User: The target is a bacterial HTH marR-type domain-containing protein, possibly just one domain of it: MCRRLERLFGDRIQSHLSTLGYDDVPAAAVSLLPLLEGKGVRPVTLANKLKISKQAVQQSLKPLETSKYVETVPDPTDGRGKLVKLTESGDTLLKTMHKVKQSVQDELRSQIGKKTFKKMEESLNEIEAILDPGIHD

The starting binder is a nanobody: QVQLVESGGGLVQAGGSLRLSCAASGIIFRLAVMAWYRQDPGKQRALVARIMKSGTAFYDDSVKGRFTISRDNAKNTVHLQMNSLKPEDTAVYYCNALDVELTEAYWGQGTQVTVSS

Predicted structure:
């Protein structure tokens, strides 16, 4: 059920993005772009946060680089490292995705009611805290 | 009422140049993200170039180095300078304006570009 809901929610977001001209947003954008806000992130940090291999991170980043949503830059605090960061186009896509996500949530809230939707969100947050006790484990 | 009107399309020989223009009205132009898309018959439309509010430009790899997008906020226009045209550049070209804050996009009617070999 959770994987089906995640897919259905993602499909709804993609449909809205298409109406705005984002016809082919890479699937990785939903999970990766929010992690890249700010000064950029080392690929190993992405791998740790997503609990996937470094190779899987590189495979996910490639379409985003091809579409010019992300770029790799030298790490100014460590001359041996590199950071992945948003381009201006990637930042605009991320802002647009946030607004579209809110629009989809507003549609759902209006159909099932504010109280029901809030209880659903609270329950999901509690379940997430139980299942993801943090990176220290 | 928002209107985007494209002009400057036409027929040109391979290796030639065209300059597309898009005049916008009914939007706060300086705040919009402007873009050019192309569409081939029976295919999904594809991004050609995008220009941010800041003037930063992004290009599809197939046109990089040959096409230049620019904007004139005083005249509410966006342009696409198309150089070294190839037959595969033949398509209908559409102007697009995106208002991120309103989550609204607007499209022109399109202008035909035809490149003969």

Where does it sit on the target?

Expert: The structures and binding effects here are all judgments from a prediction model, not measurements. Residues are numbered sequentially along each chain, without an antibody scheme.

The site spans helices and loops. In the binder's CDR2, R50 hydrogen-bonds to target S89, S54 and T56 hydrogen-bond to target E88, and M52 and F58 cover that patch. In CDR3, L98, T103 and A105 gather around target L20, V100 rests on target K95 and K99, and E101 pairs with K99. From the framework, Y37 and W107 lie against target G21, while R45 and D61 form salt bridges with target D23 and K68, respectively.

User: What do A32->L and E104->V do together?

Expert: They are predicted to stabilize the complex, and this variant becomes the running best. Binder position 32 in CDR1 has no steady target contact with either side chain, and position 104 in CDR3 only grazes target L20 before and after. Binder V100 even loses its packing on target K99, so the contacts do not explain the gain.

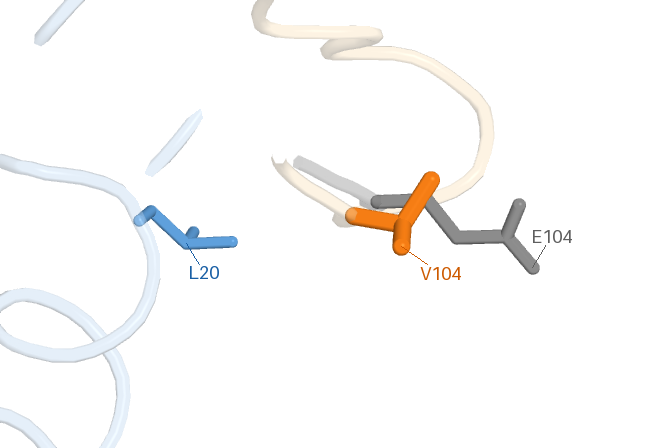
E104->V is shown near target L20, with the old side chain gray, the new one orange and target residues blue. Each close-up shows one of several predicted models, with close polar atoms joined by dashes; a bond that most other predictions lack is treated as absent in the text.

User: What about Y59->K with A105->T?

Expert: The pair is predicted to destabilize the complex greatly and is dropped. Binder position 59 still brushes target K68, and T105 rests on target L20 as alanine did. Elsewhere, binder Y37 loses its packing on target G21, R50 its hydrogen bond to target S89, and M52 its packing on target T92. The binder may have shifted, though neither substitution can be blamed alone.

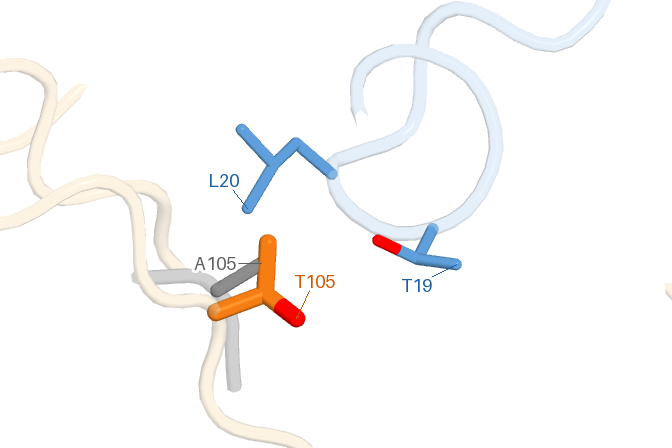
A105->T is shown with target T19 and L20.

User: And R50->Y?

Expert: A large destabilization is predicted. This CDR2 arginine donates a hydrogen bond to target S89, and with tyrosine the binder cannot be placed reliably. A rigid ring may be a poor replacement for a long, flexible donor, but the new contacts are unknown.

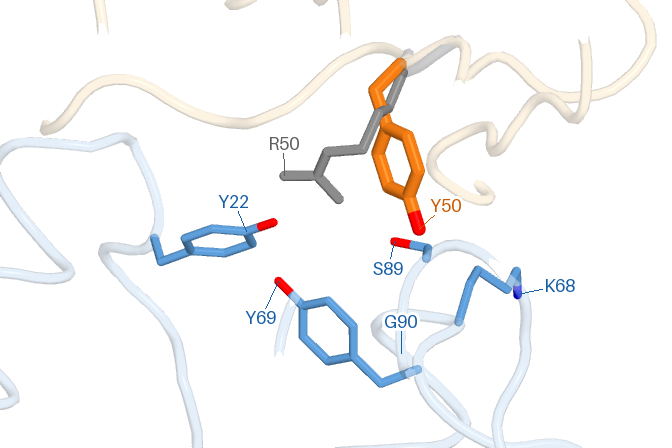
R50->Y is overlaid on the earlier design's pose, among target Y22, K68, Y69, S89 and G90.

User: How does Y59->E fare?

Expert: Predicted stability stays about the same, so the running best keeps tyrosine. Either side chain only skims target K68, and the glutamate gains no salt bridge. Binder R50 loses its bond to target S89, while M52 and F58 come off target T92 and E88. Why those losses cost so little is unclear.

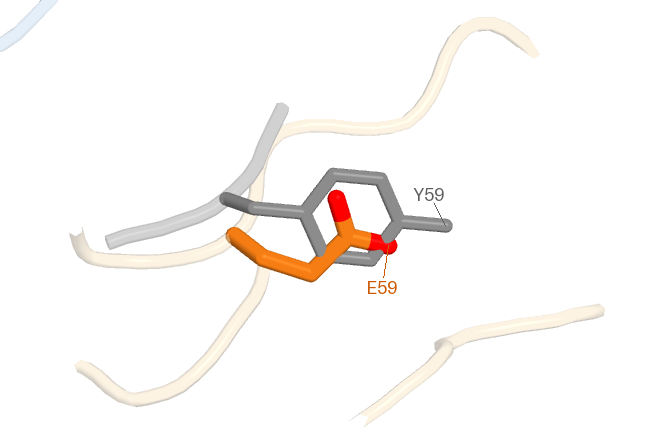
Y59->E is shown with no target residue close enough to draw.

User: What happens with M34->L and T103->I?

Expert: This variant is predicted to stabilize the complex, and both substitutions carry forward. In the running best, binder T103 only lightly touches target L20, K99 and V100. Isoleucine packs against all of them and target H16, and the binder's own V100 regains target K99.

A larger nonpolar side chain plausibly suits this hollow of leucine, valine and the carbon stretch of a lysine. Binder position 34 has no steady target contact either way, but its share of the gain cannot be separated out.

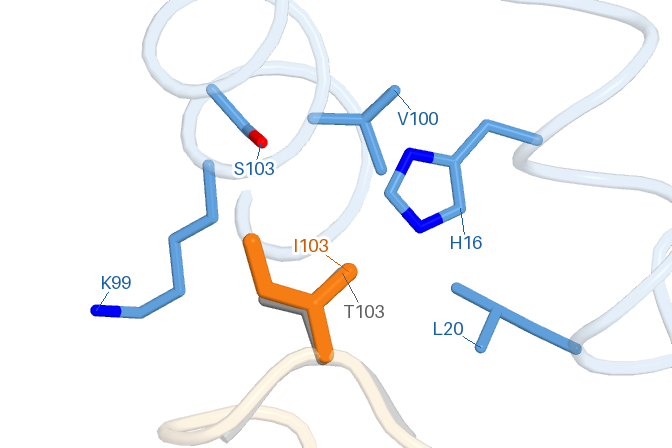
T103->I is shown among target H16, L20, K99, V100 and S103.

User: What does N96->R do?

Expert: It is predicted to destabilize the complex and is not kept. Binder N96 in CDR3 hardly reaches target L20, whereas arginine hydrogen-bonds to that residue's backbone. However, binder F58 comes off target E88, and W107 loses a hydrogen bond it makes to the target T19 backbone in the running best. Accommodating the arginine may cost more than its new bond returns.

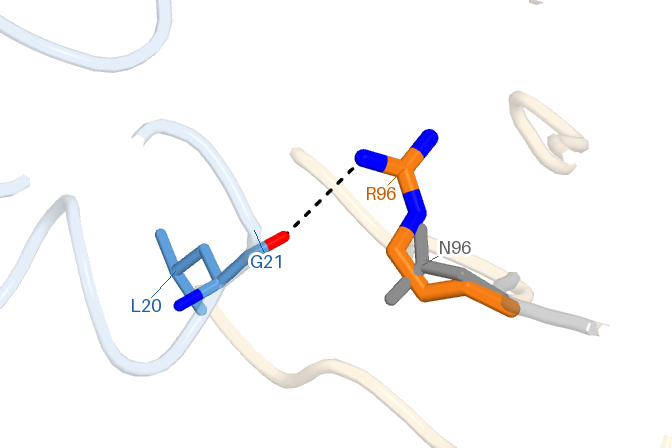
N96->R is shown beside target L20 and G21.

User: And S54->N together with A105->G?

Expert: These are predicted to destabilize the complex severely, leaving no trustworthy pose. Binder S54 hydrogen-bonds to target E88 in the running best, and A105 sits on target L20. Glycine removes that methyl group and loosens the backbone, while asparagine changes the donor's reach. Either could be responsible.

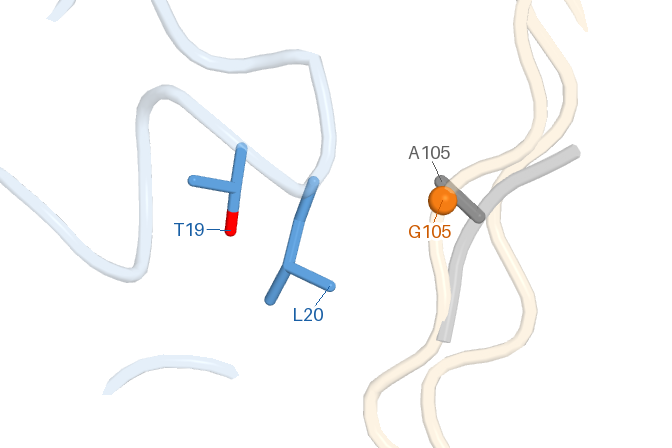
A105->G is shown next to target T19 and L20.

User: What about N96->Q with I103->T?

Expert: The prediction is essentially neutral, and the running best stands. Binder Q96 turns a faint contact with target L20 into a hydrogen bond to its backbone. Binder T103 keeps packing on target K99 and V100 but not on H16 or L20, although its backbone now bonds to H16. Binder V100 loses target K99, and W107 its bond to target T19. The new polar contacts may offset these losses.

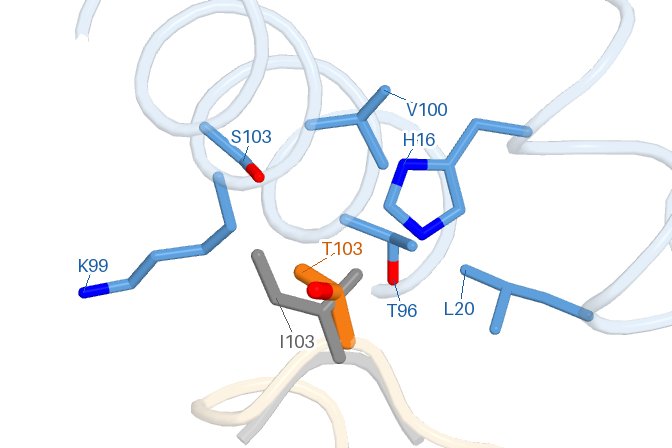
I103->T is shown with target H16, L20, T96, K99, V100 and S103.

User: How do R50->K and F58->W turn out?

Expert: They are predicted to destabilize the complex strongly. Lysine preserves the hydrogen bond to target S89. Binder F58, though, lies across target K68, T87, E88 and S89, and tryptophan retains only K68. The bigger ring probably fits this surface poorly, although the lysine may contribute too.

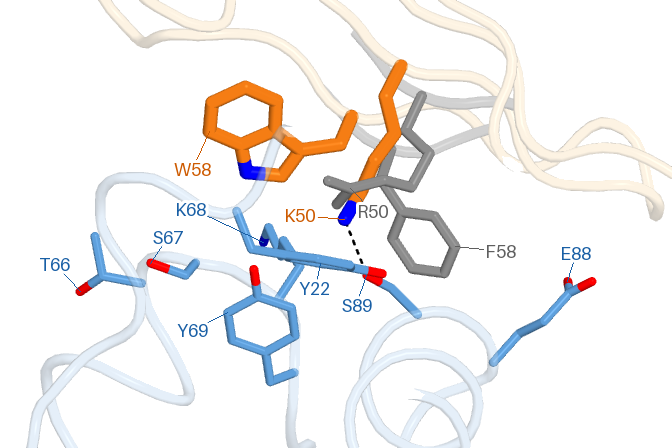
F58->W and R50->K are shown with target Y22, T66, S67, K68, Y69, E88 and S89.

User: What comes of M52->E plus I103->V?

Expert: The complex is predicted to be destabilized. Binder M52 covers target E88, S89 and T92. Glutamate still packs on E88 and gains a hydrogen bond to T92, but puts its negative charge beside that of E88. The shorter V103 keeps target K99 and V100 while losing H16 and L20, and binder V100 slips off K99. Repulsion and thinner packing are both plausible causes.

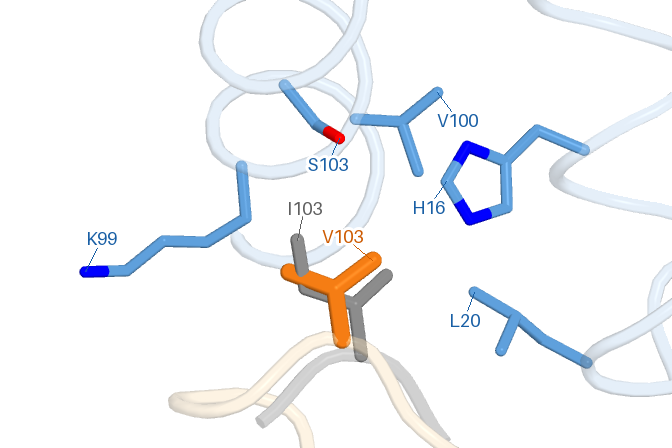
I103->V is shown among target H16, L20, K99, V100 and S103.

User: And R50->F with F58->E?

Expert: This pair is predicted to destabilize the complex by a wide margin, and its placement is uncertain. Phenylalanine cannot supply arginine's hydrogen bond to target S89. Glutamate replaces the ring spanning target K68, T87, E88 and S89, and might also be repelled by E88.

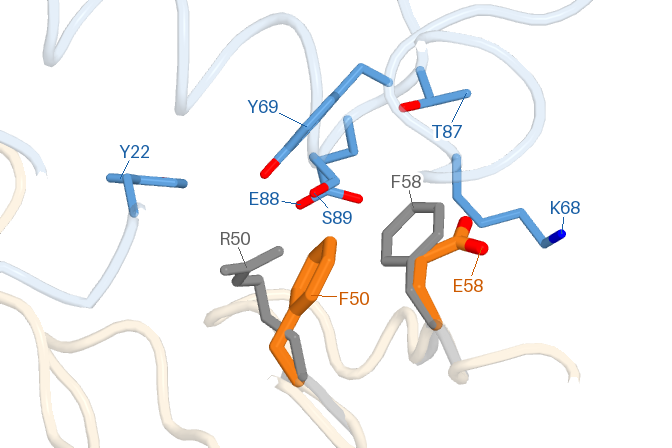
F58->E and R50->F are overlaid on the earlier design's pose, with target Y22, K68, Y69, T87, E88 and S89.

User: What is the effect of V33->L?

Expert: It is predicted to destabilize the complex sharply. Binder V33 in CDR1 just grazes target T92. Leucine packs against it, but binder R50 loses its bond to target S89. That bond also disappears with Y59->E at little cost, so its loss is an incomplete explanation, and the extra bulk may disturb how the binder seats.

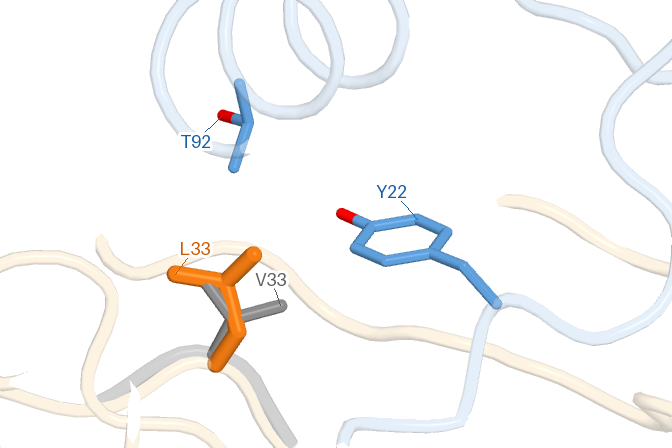
V33->L is shown with target Y22 and T92.

User: What about N96->R combined with I103->E?

Expert: Heavy destabilization is predicted, with no dependable pose. Binder N96 has only a glancing contact with target L20, yet arginine there is already unfavorable alone. Glutamate likely adds to the damage by bringing a charge to where I103 nestles among target H16, L20, K99 and V100.

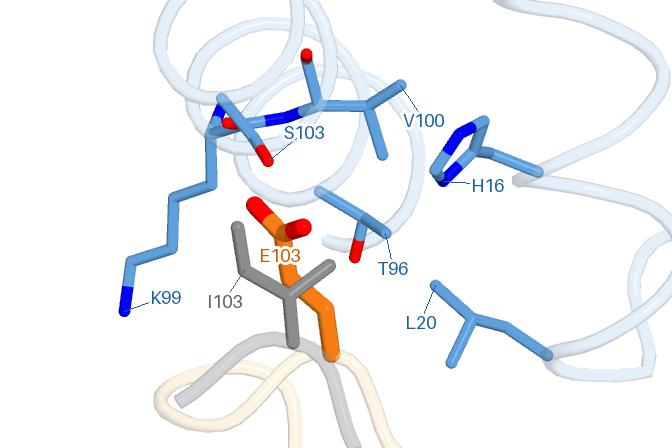
I103->E is shown with target H16, L20, T96, K99, V100 and S103.

User: And E101->D?

Expert: It is predicted to leave stability about unchanged, and glutamate stays. Both acids form a salt bridge with target K99, perhaps because the flexible lysine can adjust to a shorter partner.

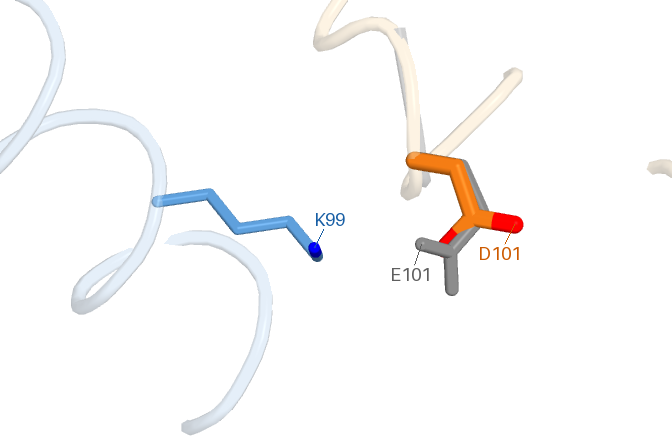
E101->D is shown beside target K99.

User: How does the variant with V100->W and A105->Y do?

Expert: It is predicted to destabilize the complex greatly, and no reliable arrangement emerges. In the running best, binder V100 lies on target K95 and K99, and A105 on target L20. One or both spots may lack room for a large aromatic ring.

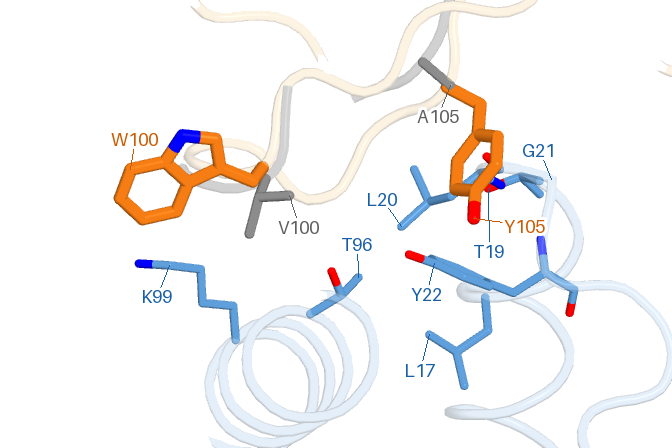
V100->W and A105->Y are overlaid on the earlier design's pose, with target L17, T19, L20, G21, Y22, T96 and K99.

User: What does F58->I do?

Expert: This substitution is predicted to destabilize the complex. Isoleucine keeps target K68 and S89 but loses T87 and E88. Binder R50 also gives up its bond to S89, and I103 its packing on target L20. Being nonpolar seems insufficient here, and the flat phenyl ring probably matches the surface better.

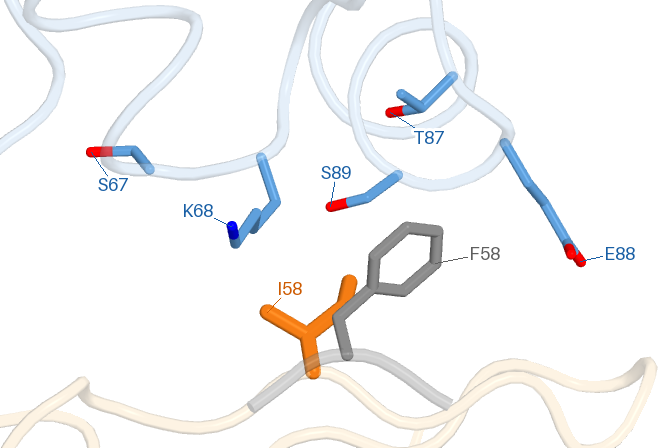
F58->I is shown with target S67, K68, T87, E88 and S89.

User: What about L102->R?

Expert: It is predicted to stabilize the complex and joins the running best. Neither side chain at this CDR3 position contacts the target steadily, and binder W107 loses its bond to the target T19 backbone, so the contacts do not account for the result. Arginine may simply suit an exposed position better than leucine.

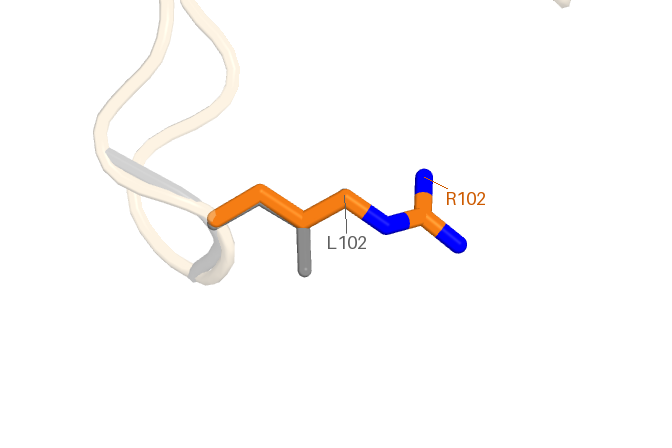
L102->R is shown with no target residue near enough to draw.

User: Which design is best overall?

Expert: The best carries A32->L, M34->L, L102->R, T103->I and E104->V. It is predicted to form a far more stable complex than the starting nanobody, with a confidently modelled interface.

Its sequence is: QVQLVESGGGLVQAGGSLRLSCAASGIIFRLLVLAWYRQDPGKQRALVARIMKSGTAFYDDSVKGRFTISRDNAKNTVHLQMNSLKPEDTAVYYCNALDVERIVAYWGQGTQVTVSS

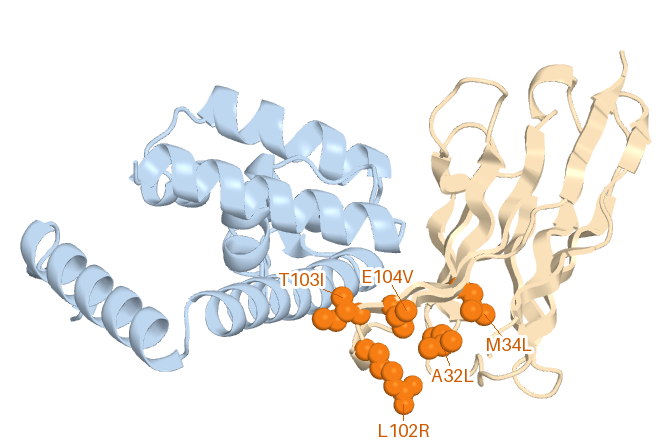
The whole final complex is shown with the target pale blue, the binder pale orange and the side chains that differ from the start as orange spheres.

User: What does this target want from a binder?

Expert: Around target E88 and S89, the predictions favor keeping CDR2's contacts. That means arginine at binder position 50, bonding to target Y69 and S89 in the final design, the hydroxyl donors S54 and T56, uncharged M52, and phenylalanine at 58.

Around target L20, they favor nonpolar packing from binder L98, a small A105 and I103, although threonine at 103 does about as well alongside Q96. Binder V100 supplies a compact contact with target K95, T96 and K99, and either acid at 101 serves K99. The framework contacts from Y37, R45, D61 and W107 persist, though these residues, like T56 and L98, are never varied. The favored L32, L34, R102 and V104 make little or no target contact.

The predictions disfavor tyrosine at binder position 50, isoleucine at 58, leucine at 33 and arginine at 96, even though the last two add a contact. Less certainly, because the evidence comes from paired substitutions, they argue against acids at 52, 58 or 103, tryptophan at 58 or 100, and replacing S54 or A105.